Engineer: What surface of the carbohydrate-binding domain-containing protein does this minibinder cover?

Target: MPLADTSALLYTKSMNNFKPLAEDRIAHYNCCKVGQKFSIDGNLDKPAWKGAEKSRRFVDLVTGEQAFLNTQMAALWDDEALYVAYWVEEPAVRASFTERDSLVWFDNDVETFFAGEDCYYEFEINAYGTVYEVFFIYQDALKKGSRFDVPQFDLHSRDVDVLSGFQDPTRFRKHPRGRRWAFMDFDFPGLKSAVKVDGKINDPSHVDKGWTVELAFPWEGFKILNPGKNFPPKEGDTLRGQFFRFEALHYHGKTITESVGWALNEHGVYDSHIPENFAYLHFSEKQ

Starting binder: MSFPTAEEILLMLPAVKYQFGKSPKIQKAFLTYAIRQLEKKKRELGDDDDDDDDKLIAFLRSLLQ

Here is the predicted structure of the unmutated complex.
């Protein structure tokens, strides 16, 4: 989901339209351990992913209704990393941005989020393989003496933005609509990503099958997100994460719609930044 | 709320035909998606003056035939 300028909304009391998703609507994914090492090259036609459980088809981010293009994810893990895959059905694969830290959210993309108690991480990638990442810290968690009191999160020396939200101080610490520092130059340590297109990118005369995404998130990067959890995980451990796709339609070479958002489970509003509604990843040591 | 408006759905329909014209399965999936969005919006927002949404739902249903 693109970062929007929400500064004009800082003075608006919430209409209180947001309600947390019912617990039985939140998705659960069983993440099994992989026994053999494999390359991150975007090709999901390999033994590791053939053995993985594909998720349910993604649903509308707002309503939970069936999407009109299919997206599925899978996740695996080993002693080195959490691995994430996407299968993206797309008859008209498109991308515009090729430079790192460009406006990837204006392209069709997939997005992976991981939540901590007082922070969360956002990953986005388009069909060119162009990556965008942000680390978010709720403002009351970034203080002297906290684990965030390190050079990596220095407000004076980093490319930092503020994502605003509702002005209810009792809710803002745990709710993504609260104010957060957005660290725009954050890089997840050791991240690997790859995309494979099955078709002809940016060729509207060709009917494509879609594209695939293959990601590796080494365990080191989770330590700041989730202090006190095991990395690598142990049997039955959990992590909160969410998986999205954003799709804008075009007509004669022009994007003509706002993006529709699809996710592993709905959030009830058009907003991906709601850690309370993220899915549960359950880790299993069984291969 | 972020429900797609009837105007957005009407804009999407020719784009779906243009982009996915050789994919009848996807065109049917879009029609089903659009109808469900409009019906859910109507249930949850309770808009009594939504004759245009009702006409659009009927039109989209006719395209599923």

Analyst: Its first helix lies along target strand residues L249 to Y251 and I256. Its second covers target loops around D60, T63, F68 and P91. Both the complexes and the binding outcomes are computed predictions, not measurements.

Engineer: What does M12V+I26L do to the binder?

Analyst: It is predicted to bind far worse. Originally, M12 in the first helix touches target F68, L249 and T257, and I26 in the second meets L69 and P91. The mutant has no reliable placement, and either change in hydrophobic shape could be responsible.

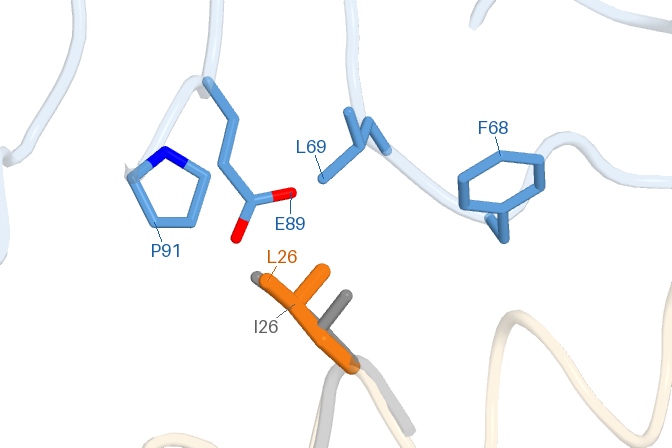
I26L overlaid on the earlier pose near F68, L69 and P91, with the old side chain gray, the new orange and target residues blue. Only one of the repeated predictions is pictured each time, with dashes for its possible hydrogen bonds; the discussion ignores those that don't recur across predictions.

Engineer: And K22V+Y33V?

Analyst: That is predicted to weaken binding greatly. Binder K22, between the helices, touches target V207, while Y33 in the second helix rests against F68 and hydrogen-bonds to D60. Valine offers neither their reach nor their polar groups, but the mutant's position is uncertain and the effects are inseparable.

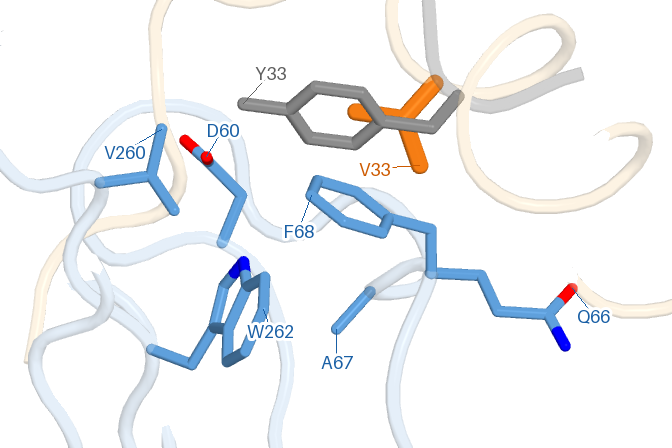
Y33V overlaid on the earlier pose near target D60 and F68.

Engineer: What about Y33F alone?

Analyst: It is expected to be a much weaker binder, with no dependable pose. Only the hydroxyl is removed, which suggests that the hydrogen bond to target D60 matters.

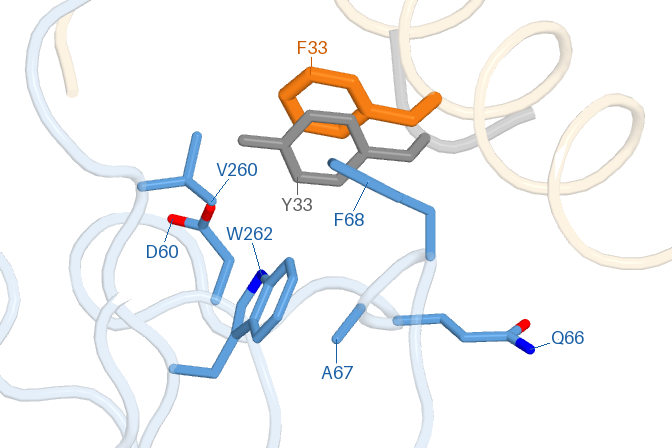
Y33F near target D60 and F68.

Engineer: How does M1Q+R36Y fare?

Analyst: It is predicted to diminish binding sharply. The binder's terminal M1 only grazes target G268, whereas R36 in the second helix lies against E65. Losing a positive charge beside that acid may hurt, but neither replacement is isolated and the mutant's placement is unclear.

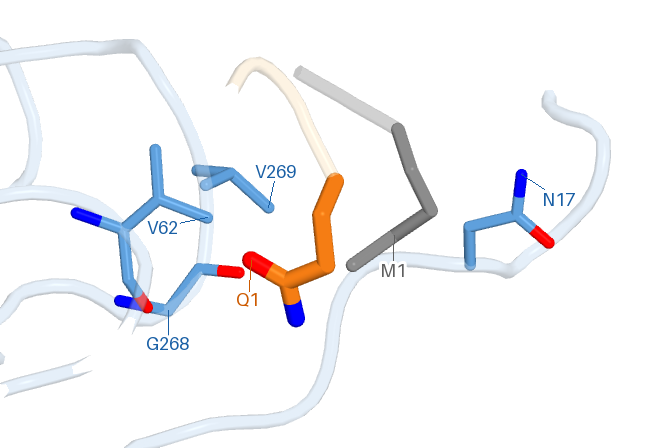
M1Q overlaid on the earlier pose near target V62 and G268.

Engineer: What happens with Q19S?

Analyst: The mutant is predicted to bind much worse. Binder Q19, in the first helix, touches target L249 and hydrogen-bonds to H250's backbone and side chain. Serine is probably too short to do this, though no trustworthy pose emerges.

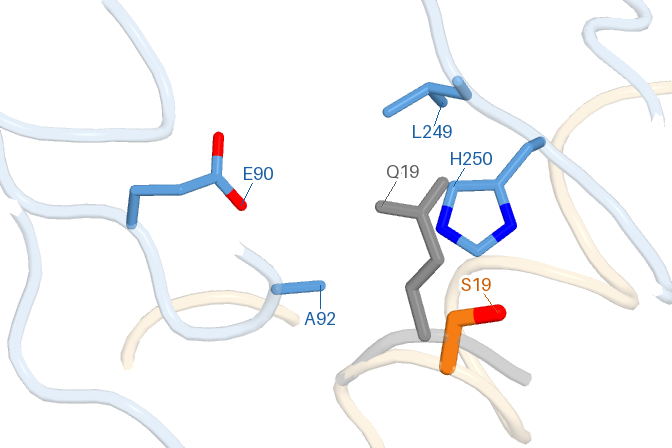
Q19S overlaid on the earlier pose near target L249 and H250.

Engineer: And A29F?

Analyst: This replacement is predicted to weaken binding severely, leaving the docking uncertain. Binder A29, in the second helix, already sits against target F68, so an added ring plausibly lacks room.

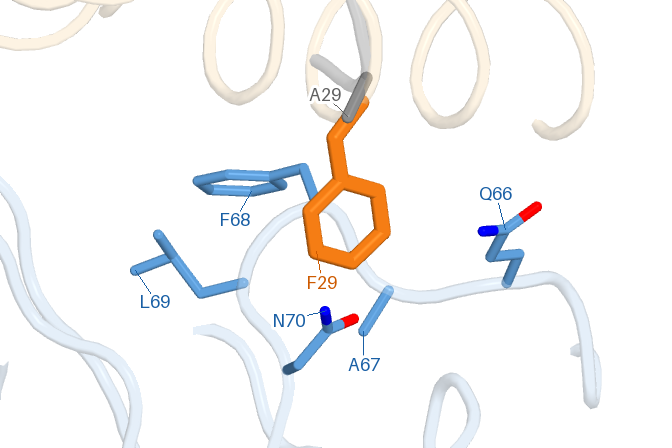
A29F overlaid on the earlier pose near target A67, F68 and L69.

Engineer: How about Y33K?

Analyst: It is expected to be a far weaker binder, without a credible pose. Lysine could in principle pair with target D60, but lacks the ring that meets F68. Together with Y33F, this suggests the position needs both ring and hydroxyl.

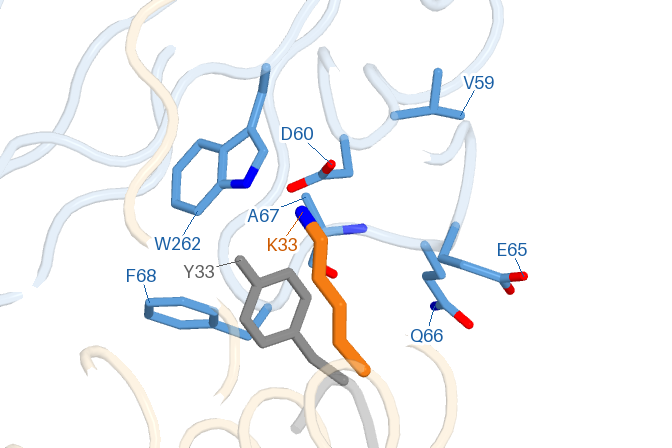
Y33K overlaid on the earlier pose near target D60, E65 and F68.

Engineer: What comes of Y18F+I26A?

Analyst: It is predicted to bind worse, so the start remains the best design so far. In the first helix, F18 keeps tyrosine's contacts with target Y251 and H252, but A26 only brushes F68, L69 and P91. Elsewhere, binder M12 loses F68 and K22 loses V207, while F20 gains A92 and K25 forms a salt bridge with E89. Alanine may underfill its site, though neither replacement is tested alone.

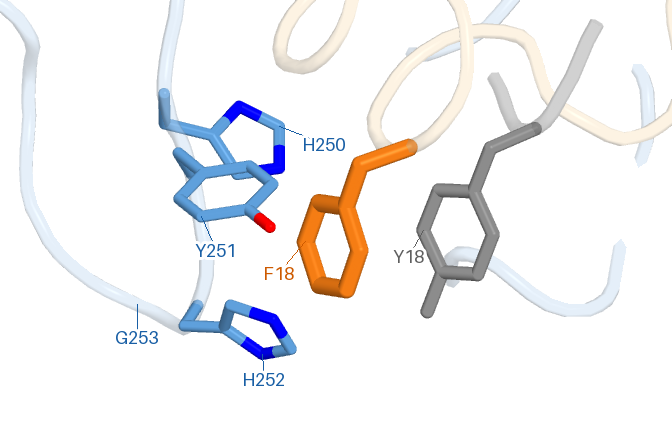
Y18F near target Y251 and H252.

Engineer: What does P4F do?

Analyst: It is predicted to boost binding greatly and becomes the best design so far. Binder P4, in the opening loop, has no steady contact, while F4 reaches target V260. Binder S2 gains a hydrogen bond to Y270's backbone, P14 meets Y251 and V16 meets L249, although L11 loses I256 and T257, and M12 loses F68. The benefit may come from the new hydrophobic contact or from the binder settling differently.

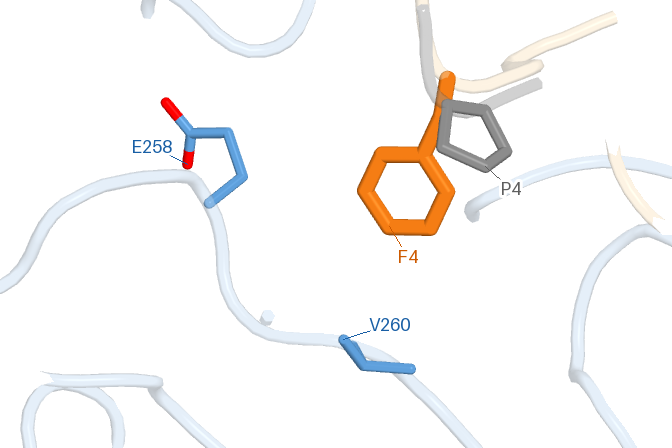
P4F near target E258 and V260.

Engineer: With F4 in place, what about S2N?

Analyst: Predicted binding is essentially unchanged, and S2 stays. In the opening loop, asparagine still touches target Y270 but loses V62 and the hydrogen bond to Y270's backbone, so those appear dispensable here.

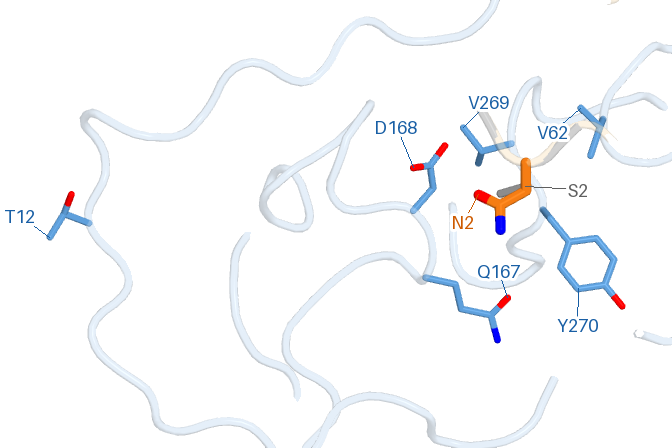
S2N near target V62, V269 and Y270.

Engineer: And P14I?

Analyst: That mutant is predicted to bind far worse. Binder P14, in the first helix, rests against target Y251. A bulkier, branched side chain may crowd that ring, but the new arrangement is too uncertain to tell.

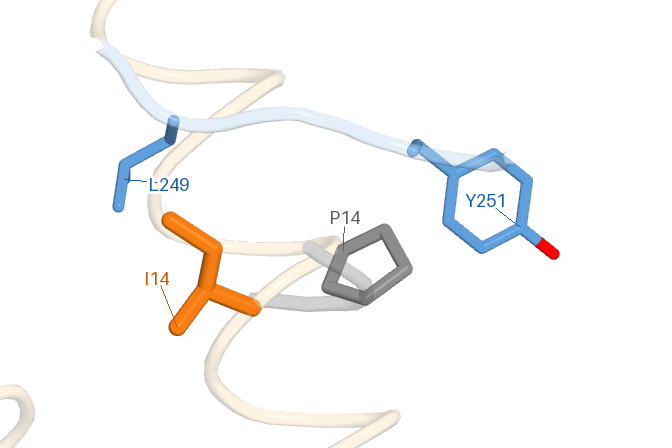
P14I overlaid on the earlier pose near target L249 and Y251.

Engineer: How does Y18E+F20Y turn out?

Analyst: It is predicted to strengthen binding, and both first-helix replacements carry forward. Binder E18 keeps target Y251 and H252 and adds a hydrogen bond to H252's backbone. Y20 keeps P91, gives up L249 and hydrogen-bonds to E90 and E247. A hydroxyl plausibly suits those acids better than a bare ring, but either replacement could supply the gain.

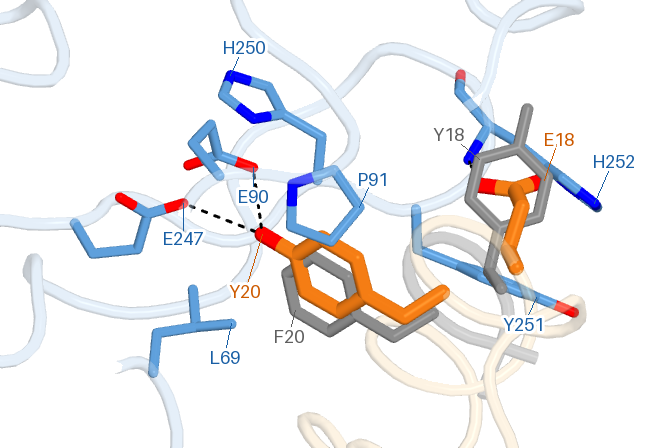
F20Y and Y18E near target E90, P91, E247, Y251 and H252.

Engineer: From there, what about S2W+E18V?

Analyst: It is expected to be a weaker binder and is set aside. Binder W2 loses the hydrogen bond to target Y270 and only skims V62, R171 and G268. V18 keeps Y251 but loses H252, hydrogen bond included. Binder M12 gains T257 while V16 loses L249. Since S2N tolerates losing the Y270 bond, tryptophan's bulk or the loss at position 18 seems the likelier cause.

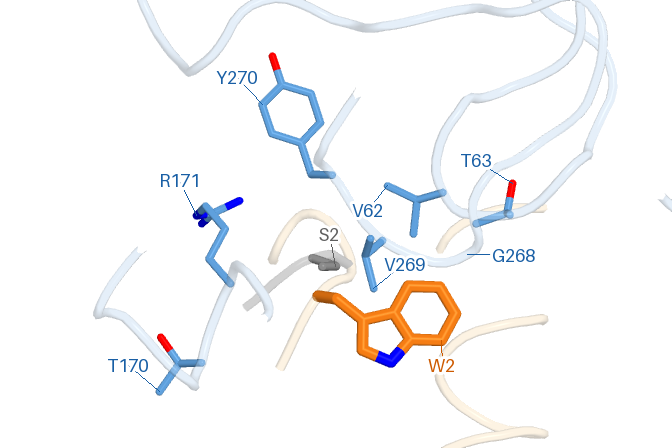
S2W near target V62, R171, G268 and Y270.

Engineer: And P14A+I26V?

Analyst: This pair is predicted to bind better, making it the best design so far. Binder A14 still touches target Y251, and V26 still meets L69 and P91. Binder L11 regains I256 and S23 gains P91, while F4 loses V260 and Q19 loses L249. Smaller side chains may let the helices settle more comfortably, though neither earns the credit alone.

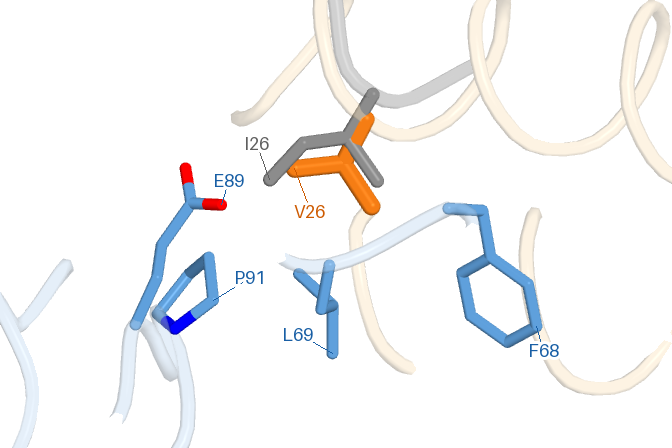
I26V near target F68, L69 and P91.

Engineer: What does S2T+K40A change?

Analyst: It is predicted to bind about equally well, so neither replacement is kept. Binder T2 preserves the contact with target V62 and the hydrogen bond to Y270's backbone. In the second helix, A40 still touches T63 but loses lysine's hydrogen bond to its backbone, which seems expendable in this pairing.

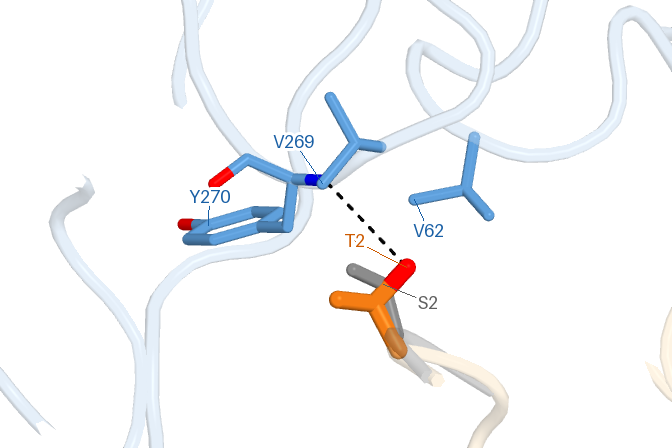
S2T near target V62, V269 and Y270.

Engineer: Which design is best overall?

Analyst: The one carrying P4F+P14A+Y18E+F20Y+I26V. It is predicted to bind far better than the start, with a confidently modeled interface.

Final binder: MSFFTAEEILLMLAAVKEQYGKSPKVQKAFLTYAIRQLEKKKRELGDDDDDDDDKLIAFLRSLLQ

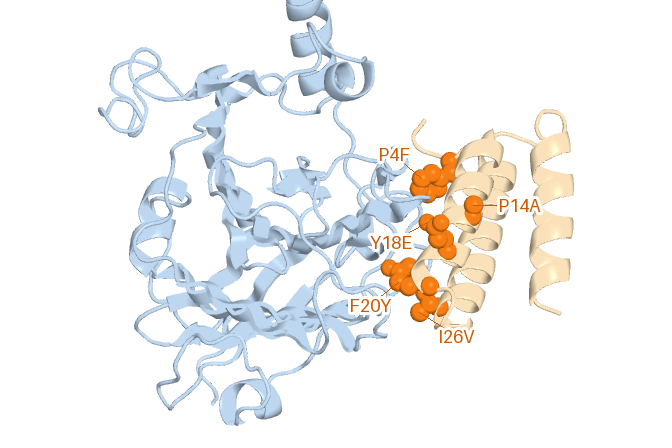
The final complex, with the target pale blue, the binder pale orange and side chains differing from the start as orange spheres.

Engineer: So what does this target want from a binder?

Analyst: The predictions favor tyrosine at binder position 33, spanning target D60 and F68, glutamine at 19 reaching H250, and a small residue at 29 against F68. They prefer phenylalanine to proline at 4, although its V260 contact does not persist. As pairs, they favor E18 with Y20, hydrogen-bonding to target H252, E90 and E247, and compact A14 with V26, against Y251, L69 and P91.

Binder M12, K22 and R36 are safest retained, though each is changed only in a pair. Position 2 accepts small polar residues. The predictions argue against adding bulk at 14 or 29, shortening Q19, or removing Y33's ring or hydroxyl.